The binder covers a surface of mixed character on its target, the ribosomal silencing factor RsfS from Gammaproteobacteria. Exposed aromatic and aliphatic side chains on a strand and a late helix form a greasy centre. Acidic side chains and a polar loop lie around it, and a second loop offers backbone groups for hydrogen bonding. RsfS is known for binding the large ribosomal subunit and hindering its pairing with the small one. The structures and the verdicts on binding below are all computed from modelled interfaces; none was measured.

Target, RsfS (the sequence may be one domain of it): MLREELKDFLADKADDMKAENIQIINVEGKSNVTDFMIVCTGTSKRHVASIAEHASEEVKKMGMDPLAMDGEEQGEWVILDMGTSMLHVMQEEQRELYQLEKLWG
Binder, starting design, 89 residues: MSIEEELREKLDAALEKNADPAANLGIVILQKAGFEIFEKLAKIALSRKDKKDLKGLKKALKKVKKRANEEQKKVLEKLIKEAEEALGQ

Predicted starting complex, target first:
């Protein structure tokens, strides 16, 4: 899978699980860590965890290995790190509190 | 408000709530502002010696360490030891 396609794939897999307010943010050249951020909202701990787990399983089926998945224990804010793309799945409270997408303005 | 000050306020809020948001925010700080800013903010939080915050701060240091180069890892290992000592671990 091409790097440009990965960000769209992650957004599509989040959408499969009915993630809300899905945004893809291009941070290429603006971040030291990744090229794209995909931010979306889950409605509960289980929903957040399910979105992240589904995305992780689907990238593995495509022959890719996630570098890390962080925060799944609490289900408030989970990060699936694919290197060139990062999926952030957050409950609404965390989404509003941290407003990650505004940091890149 | 500067980006550094904004990130500091977000980190402080995350540390107050629980360890997991603080750890994830460490990754975001590294991503947005880089290692030097993360190190500065971590040192400020560590200097307060607030045990409620130190557990979350230690998690953040460990998460950022996974992404650090060898020189950066040495810095983080020292800060982790300081947090552990303040926690009595």
């Amino acid at each position: 899978m091409l790097r440009e396609e990965l960000k769209d794939f992650l957004a599509d897999k989040a959408d499969d699980m009915k993630a809300e307010n899905i945004q893809i943010i291009n941070v290429e050249g603006k971040s030291n860590v990744t090229d794209f951020m995909i931010v979306c909202t889950g409605t509960s701990k289980r929903h957040v965890a399910s979105i992240a787990e589904h995305a992780s399983e689907e990238v593995k089926k495509m022959g890719m290995d996630p570098l890390a998945m962080d925060g799944e224990e609490q289900g408030e804010w989970v990060i699936l790190d694919m290197g060139t793309s990062m999926l952030h799945v957050m409950q609404e409270e965390q989404r509003e509190l941290y407003q990650l997408e505004k940091l890149w303005g | 408000m500067s980006i550094e000050e904004e990130l500091r306020e977000k980190l402080d809020a995350a540390l107050e709530k629980n360890a997991d948001p603080a750890a994830n925010l460490g990754i975001v700080i590294l991503q947005k502002a880089g290692f030097e800013i993360f190190e500065k903010l971590a040192k400020i939080a560590l200097s307060r010696k607030d045990k409620k915050d130190l557990k979350g701060l230690k998690k953040a240091l460990k998460k950022v360490k996974k992404r650090a180069n060898e020189e950066q890892k040495k810095v983080l290992e020292k800060l982790i030891k300081e947090a552990e000592e303040a926690l009595g671990q």

The starting design was a small helical protein that met RsfS mostly through helices 1 and 2. On helix 1, the binder's L7 and K10 lay against the target's L103, and A14 touched its Y98. On helix 2, L25 and V28 met W77, N24 bonded to the W77 backbone, L30 rested on V33, and K32 bonded to the L103 backbone. Helix 4 added two salt bridges, K63 with D70 and R67 with D81. This design was the first incumbent, the version against which each new one was compared.

The first design carried L25F + K32M, both on helix 2. Its predicted binding was weaker than the starting design's, so the incumbent stayed. F25 still covered the target's W77 and Y98, as L25 had. M32 touched L103 and W104 but lost K32's hydrogen bond to the L103 backbone. That loss probably mattered, since M has no charged group to replace it, though the two mutations were not separated.

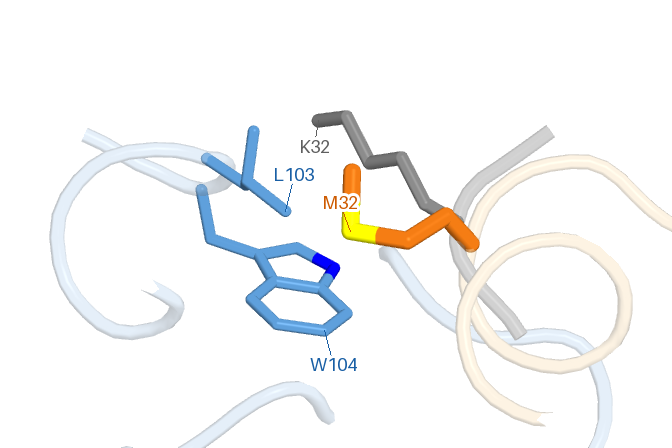
Close-up of K32M, with the old side chain in gray, the new one in orange, and the target's L103 and W104 in blue. Only one of the repeated predictions is pictured each time, with dashes for its possible hydrogen bonds; the discussion ignores those that don't recur across predictions.

Next came D20E + P21A, at the start of helix 2. Predicted affinity rose, and this design became the incumbent. D20 had touched only the target's Q74; E20, one carbon longer, reached G71 as well, despite sitting near the like charge of E73. A21 kept only a light touch on W77 and Y98, where P21 had rested on Y98. The extra reach of E is a plausible source of the gain, but the pair was tested together.

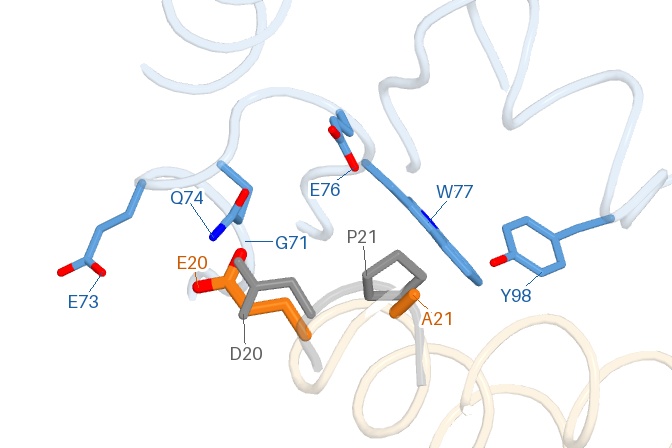
Close-up of D20E and P21A beside the target's G71, E73, Q74, W77 and Y98.

The following design combined K10R on helix 1, L25M on helix 2 and K62E on helix 4. It was far superior by the score and replaced the incumbent. R10 kept the contacts K10 had made with the target's Y98 and L103, and its side chain now bonded to the backbone of Q99 as well as Y98. M25 covered W77 and Y98 just as L25 had, and residue 62 touched nothing on the target before or after. R's larger, multiply bonding head group may explain part of the gain, but the three shares cannot be divided.

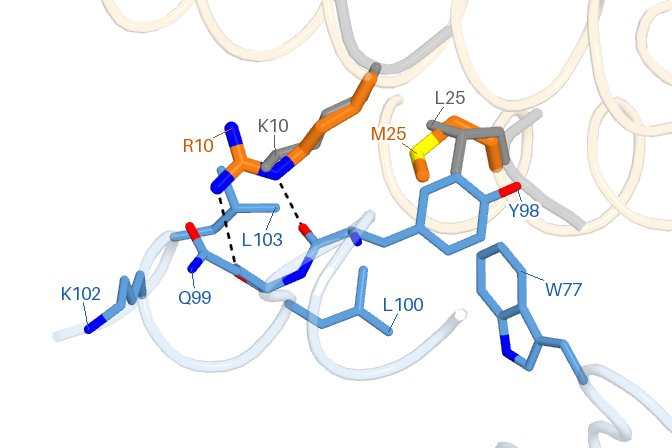
Close-up of K10R and L25M near the target's W77, Y98, Q99 and L103.

E20D + M25G + I27V then altered three positions on helix 2. The calculation strongly disfavored the design, and the incumbent held. In the incumbent, E20 touched the target's G71 and Q74 and bonded to the Q74 backbone, M25 covered W77 and Y98, and I27 met M86. The model gave no placement of the new design reliable enough to read contacts from. All three mutations removed bulk, and G25 removed a whole side chain from a greasy site, so lost contact area is a likely cause.

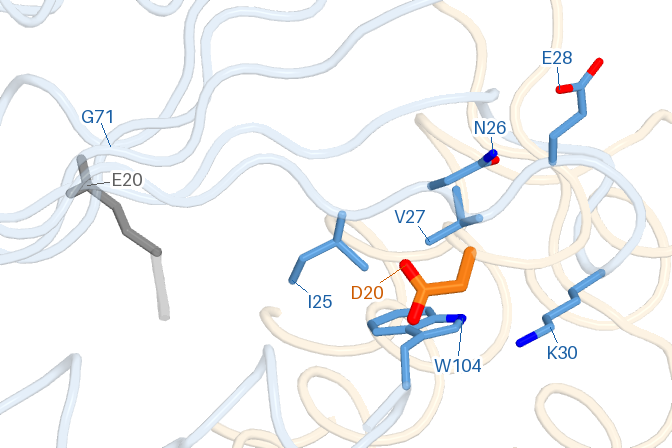
E20D laid onto the earlier design's placement, with the target's G71, K30 and W104 among the residues drawn.

A21Q + L30R + Q31E also fell on helix 2. Predicted binding was far weaker, leaving the incumbent in place. L30 had rested on the target's V33; Q31 had touched V33, T34, M37 and W104, while its own backbone bonded to S31. In the new model the binder moved, and none of the three new side chains held a lasting contact. Putting a charge in place of L30, beside the greasy V33, probably contributed.

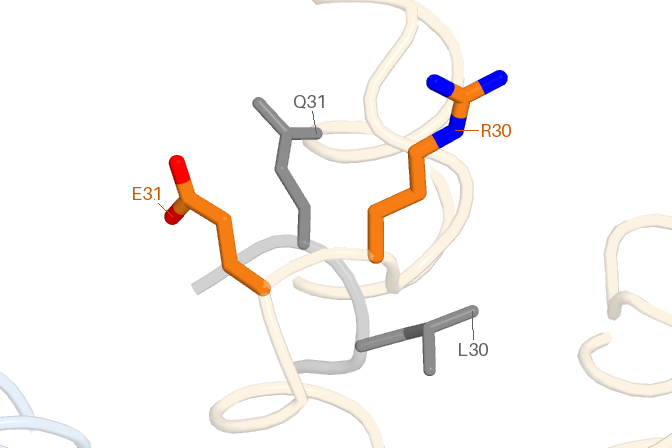
Close-up of Q31E and L30R, with the old binder laid onto the new placement and no target residue near enough to be drawn.

In A19P + I27M, both mutations were again on helix 2. The modelled interface deteriorated badly, and the incumbent was kept. Residue 19 had no lasting contact in either version. M27 made only faint contact with the target's V33 and M86, where I27 had sat firmly against M86. Elsewhere, E20 lost its bond to the Q74 backbone and K63 its contact with D70, while R67 gained contact with V33. The flexible M may fill this spot less well than I, but P19 could also have disturbed the helix.

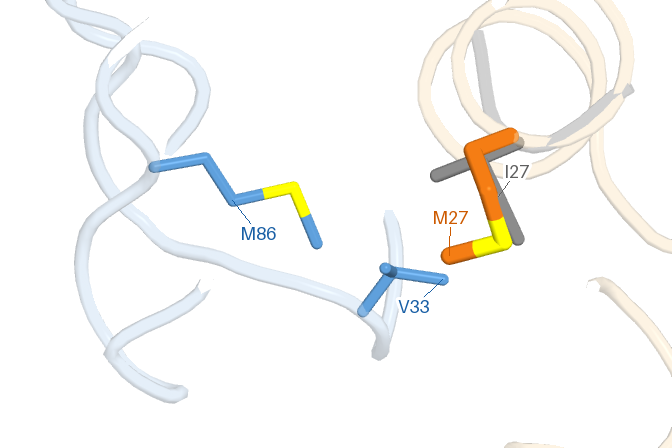
Close-up of I27M beside the target's V33 and M86.

L7I + E20Q + Q31N joined one mutation on helix 1 to two on helix 2. By the score this design was far inferior, and the incumbent remained. Before the change, L7 rested on the target's L103, E20 held the G71 and Q74 region, and Q31 lay among V33, T34, M37 and W104. No trustworthy placement emerged, so the new contacts are unknown. N is one carbon shorter than Q, which may have cost reach at position 31, but any of the three could be responsible.

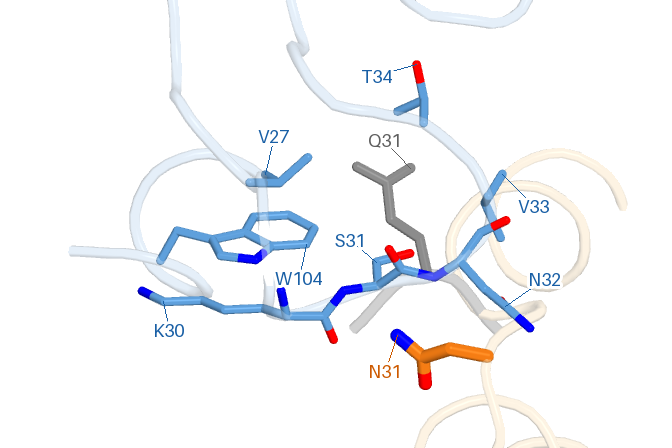
Q31N laid onto the earlier design's placement, near the target's S31, V33, T34 and W104.

K17L + I27V changed the end of helix 1 and the middle of helix 2. Predicted affinity fell a long way, and the incumbent stood. K17 had lain along the target's L97; L17 only grazed Q94 and Y98. V27 kept a fainter touch on M86 than I27 had made, and E20 lost its bond to the Q74 backbone. Both new side chains are shorter than the ones they replaced, which fits the thinner contact.

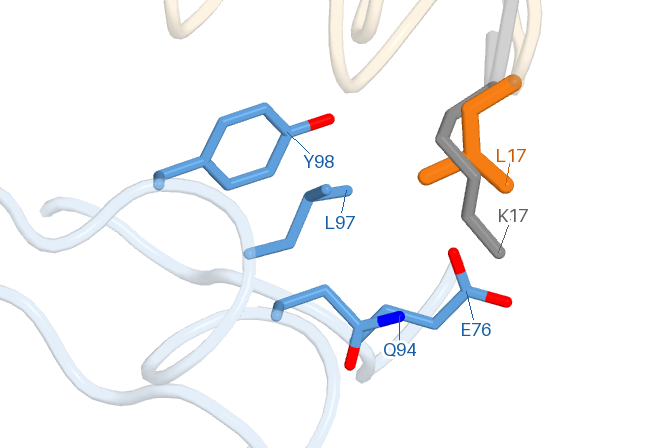
Close-up of K17L near the target's E76, Q94, L97 and Y98.

E20L + K63R + R67L touched helix 2 and helix 4. The design was strongly disfavored by the calculation, and nothing was carried forward. The incumbent's E20 bonded to the target's Q74 backbone, K63 paired with D70, and R67 paired with D81. The model could not place the new version reliably. L67 has no charge with which to pair with D81, a likely cost, though the other two mutations may have added to it.

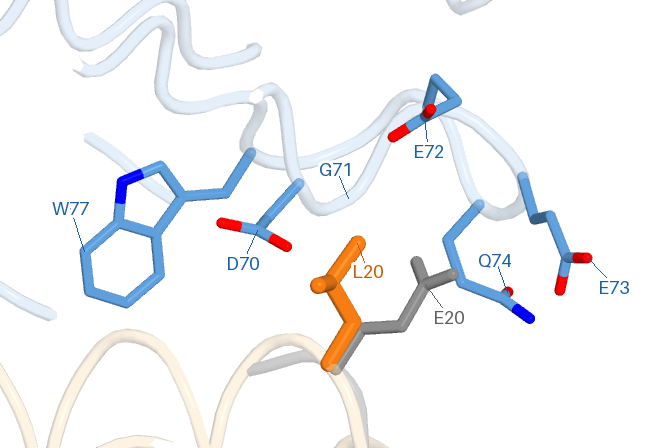
E20L laid onto the earlier design's placement, with the target's D70, G71, E73, Q74 and W77.

With R10E + K17R, both mutations were on helix 1. Predicted binding was weaker, though not drastically so, and the incumbent was retained. E10 still touched the target's Y98 but lost L103 and the side chain's bonds to the backbone of Y98 and Q99. R17 formed salt bridges with E76 and E93 in place of K17's contact with L97. The shorter E probably could not span what R10 had, and the new charge pairs did not make up the difference.

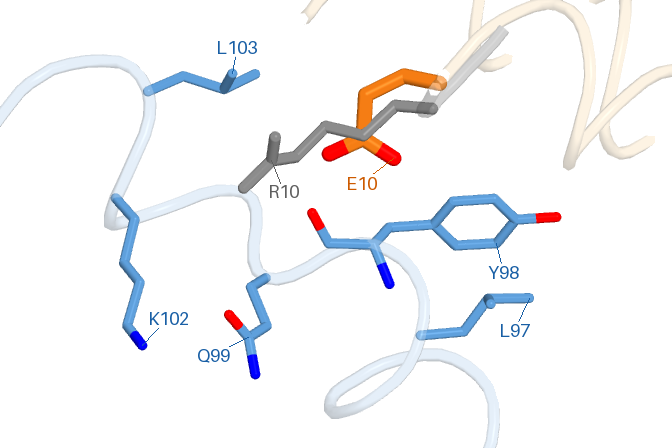
Close-up of R10E near the target's Y98, Q99, K102 and L103.

R10F + K17R kept the same change at 17 but put an aromatic ring at 10. The modelled interface was much worse, so the incumbent stayed. R10 had bonded to the backbone of the target's Y98 and Q99 and rested on Y98 and L103. The model found no dependable placement for this version, so what F10 and R17 touched cannot be said. F cannot make R's hydrogen bonds, which may be why it fared badly.

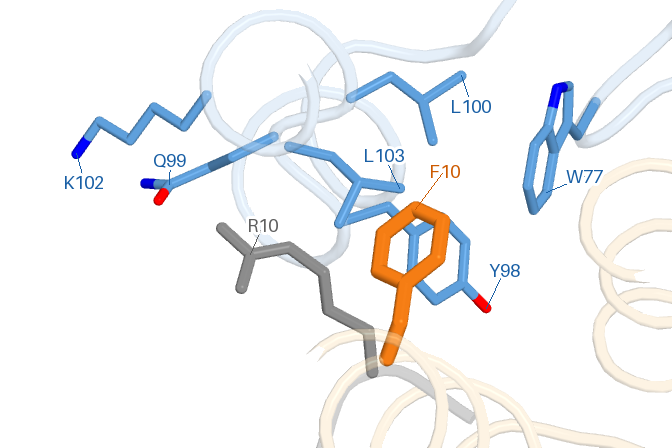
Close-up of R10F near the target's Y98, Q99, K102 and L103.

The same ring appeared in R10F + E20R, now paired with a change on helix 2. Predicted affinity dropped sharply, and the incumbent was unchanged. Again the model reached no reliable placement. The incumbent's E20 had touched G71 and Q74 while sitting near the target's E73. R20 would bring a positive charge to that acidic patch, yet the score did not reward it. The contacts do not show why, and F10 may carry much of the blame.

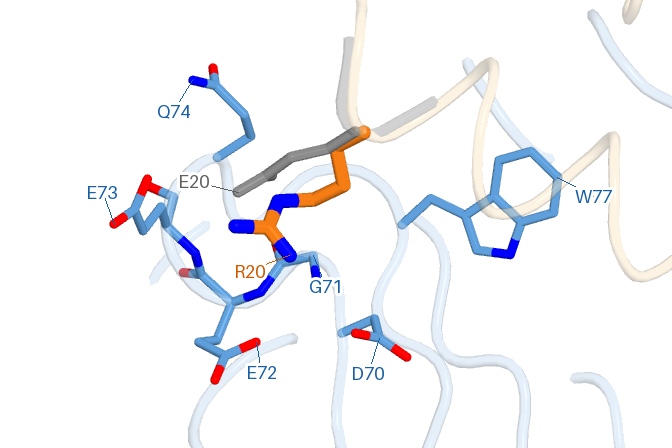
E20R laid onto the earlier design's placement, with the target's G71, E72, E73 and Q74.

N24F + Q31L replaced two polar side chains on helix 2 with greasy ones. The result was far inferior by the score, and the incumbent held. F24 spread over the target's D70, G71, W77 and I79, but N24's bond to the W77 backbone was gone. L31 touched V33 and L100, giving up T34, M37, W104 and the backbone bond to S31. The binder shifted, and L7 and R10 both lost L103. More greasy contact at 24 apparently did not repay the lost polar bonds.

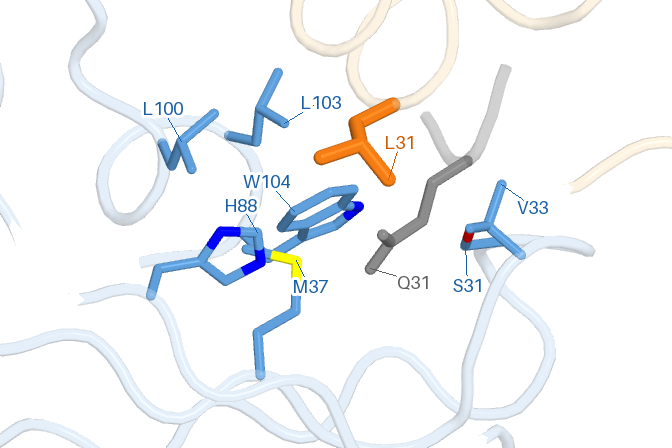
Close-up of Q31L among the target's S31, V33, M37, L100 and W104.

A14G + L30F paired a smaller residue on helix 1 with a larger one on helix 2. Predicted binding was much weaker, and the incumbent survived. G14 made only slight contact with the target's Y98, which A14 had met more firmly. F30 still rested on V33, as L30 had. Farther off, K17 lost L97 and K32 lost L103. G has no side chain and loosens helices, so it may have hurt, but the bulkier F30 cannot be cleared.

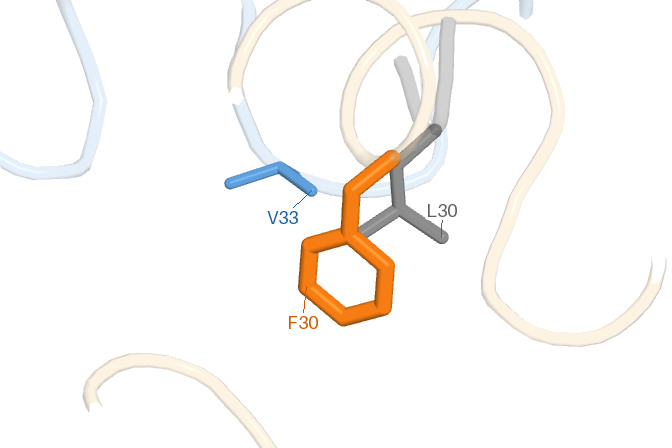
Close-up of L30F beside the target's V33.

M25S + K32Y altered two contact positions on helix 2. The calculation disfavored the design by a wide margin, and the incumbent continued. S25 only grazed the target's W77, whereas M25 had covered both W77 and Y98. Y32 met W104 but lost L103 along with K32's bond to its backbone. A small polar S is a poor match for two aromatic neighbours, and the lost bond at 32 probably added to the damage.

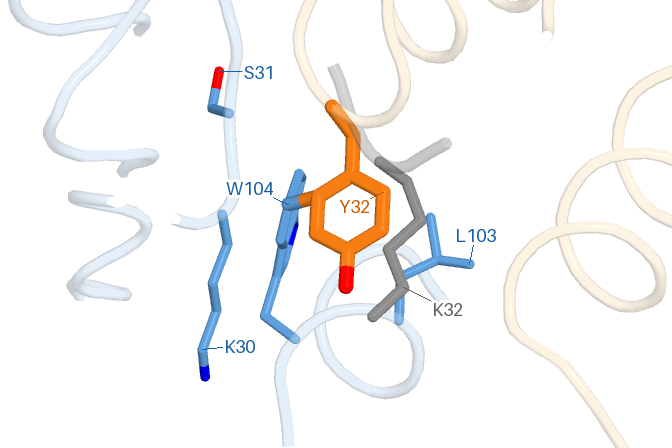
Close-up of K32Y near the target's K30, S31, L103 and W104.

A13L + A21L enlarged one small residue on helix 1 and one on helix 2. Predicted affinity was essentially unchanged, and the incumbent was kept. L13 rested on the target's L97, as A13 had. L21 gained contact with E76, W77 and Q94, where A21 had made only light contact with W77 and Y98, but K17 lost L97. The gain at 21 may simply have been offset by that loss.

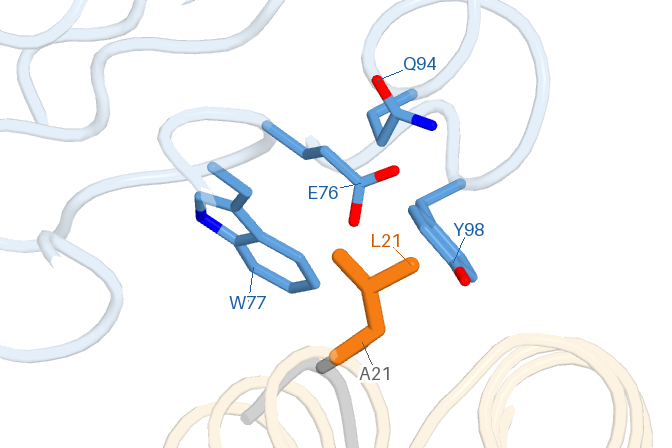
Close-up of A21L among the target's E76, W77, Q94 and Y98.

R10W + E20D + L30F spanned helices 1 and 2. The modelled interface deteriorated greatly, and the incumbent stayed put. W10 still lay against the target's Y98 and L103 but made none of R10's backbone bonds. D20 kept Q74 yet lost G71 and the bond to the Q74 backbone. F30 held V33. The likeliest common thread is lost hydrogen bonding at 10 and 20, though the design does not isolate either.

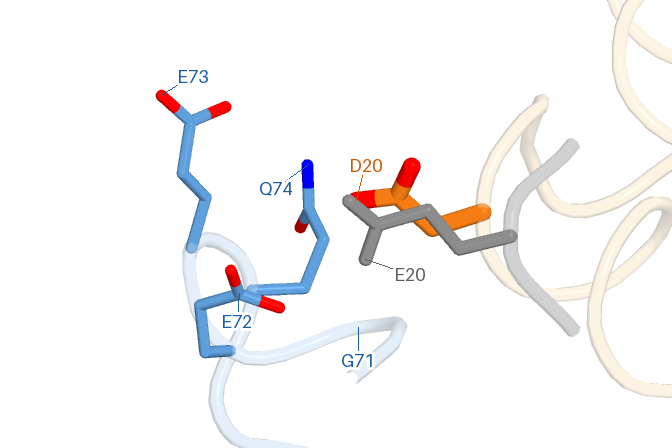
Close-up of E20D near the target's G71, E72, E73 and Q74.

N24A + M25F changed neighbours on helix 2. Predicted binding was far weaker, so the incumbent was not replaced. A24 touched the target's W77 but lost I79 and the bond to the W77 backbone. F25 covered W77 and Y98, just as M25 had. E20 also lost its contact with G71 and its bond to the Q74 backbone. A cannot make N's side-chain hydrogen bond, which probably explains part of the fall.

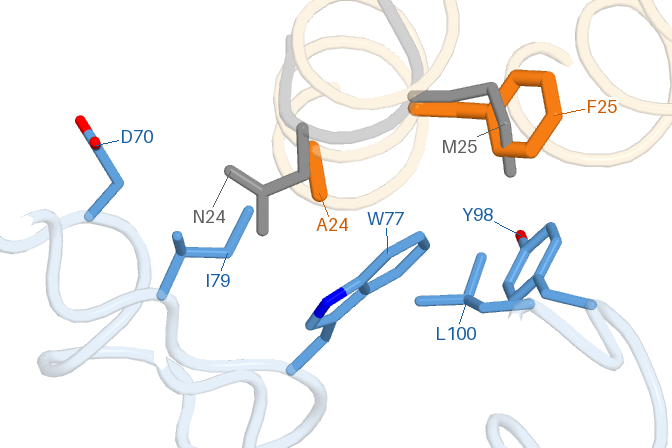
Close-up of N24A and M25F near the target's W77, I79, Y98 and L100.

D53V + Q72E fell on helices 4 and 5, away from the interface. Predicted affinity rose, and this design became the incumbent. Neither residue touched the target before or after. Elsewhere, N18 came to rest on the target's Q74, and the side chain of Q31 bonded to the backbone of S31 and V33. Why changes so far away should do this is not explained by the contacts, and the two were not separated.

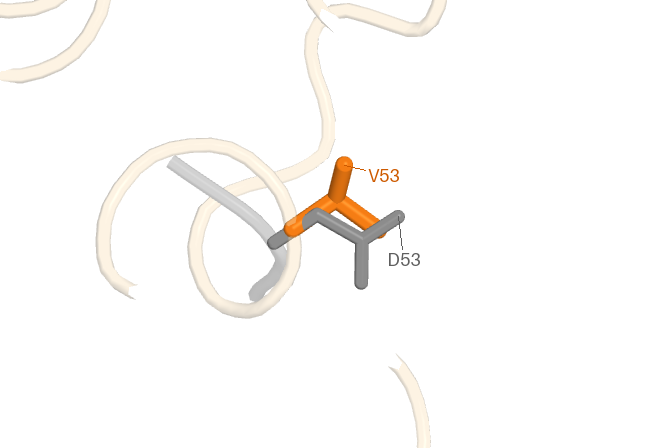
Close-up of D53V, with no target residue near enough to be drawn.

No further designs were tried, so D53V + Q72E, built on the earlier gains, was the overall best. It differed from the starting design by K10R, D20E, P21A, L25M, D53V, K62E and Q72E, and its predicted binding was far stronger.

Final design: MSIEEELRERLDAALEKNAEAAANMGIVILQKAGFEIFEKLAKIALSRKDKKVLKGLKKALEKVKKRANEEEKKVLEKLIKEAEEALGQ

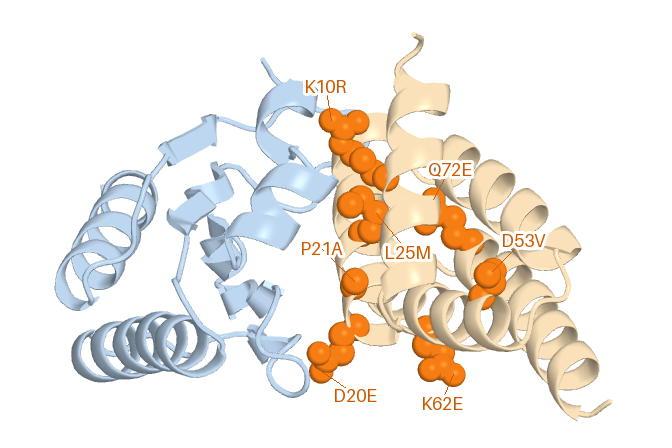
The whole final complex, with the target in pale blue, the binder in pale orange, and the side chains that differ from the start as orange spheres.

What this target wants, as far as the predictions go, is a greasy core framed by well-placed polar groups. At the centre, they favor a flexible, greasy side chain at position 25 over the target's W77 and Y98. M was part of the largest gain, while designs with F, G or S there all lost ground. L at 30 suits V33, and designs with R or F were far worse. I at 27 suits M86, and both V and M came with large losses. L7 on L103 is worth keeping, though only one mixed design tested it.

Around that core, hydrogen bonds to the target's backbone seem to count for as much as greasy contact. The predictions favor N at 24, bonding at W77; neither the larger F nor the smaller A served in its place. They favor K at 32, bonding at L103, over M or Y. They favor R at 10, bonding at Y98 and Q99, over E, F or W, and K at that position was part of a weaker design. Q at 31 fits the loop around S31 to T34, and designs with E, N or L there fell far behind.

At 20, the predictions favor E, which reaches G71 and Q74. Designs with D, Q, L or R did badly, but always alongside other mutations, and the nearby acidic residues make E's success hard to explain by charge. K17, K63 and R67 face acidic residues and are best left positive; K17R appeared only beside harmful-looking changes at 10, so R at 17 remains open. Position 21 accepts a small A, and L there, tested with A13L, made no difference.

The main things to avoid are charge against V33, small or polar residues over W77 and Y98, and trading a backbone hydrogen bond for extra greasy surface. Positions 53, 62 and 72 show that mutations away from the interface can accompany predicted gains, but not how. Because most mutations were tested in combination, these lessons are best treated as leads to check one at a time.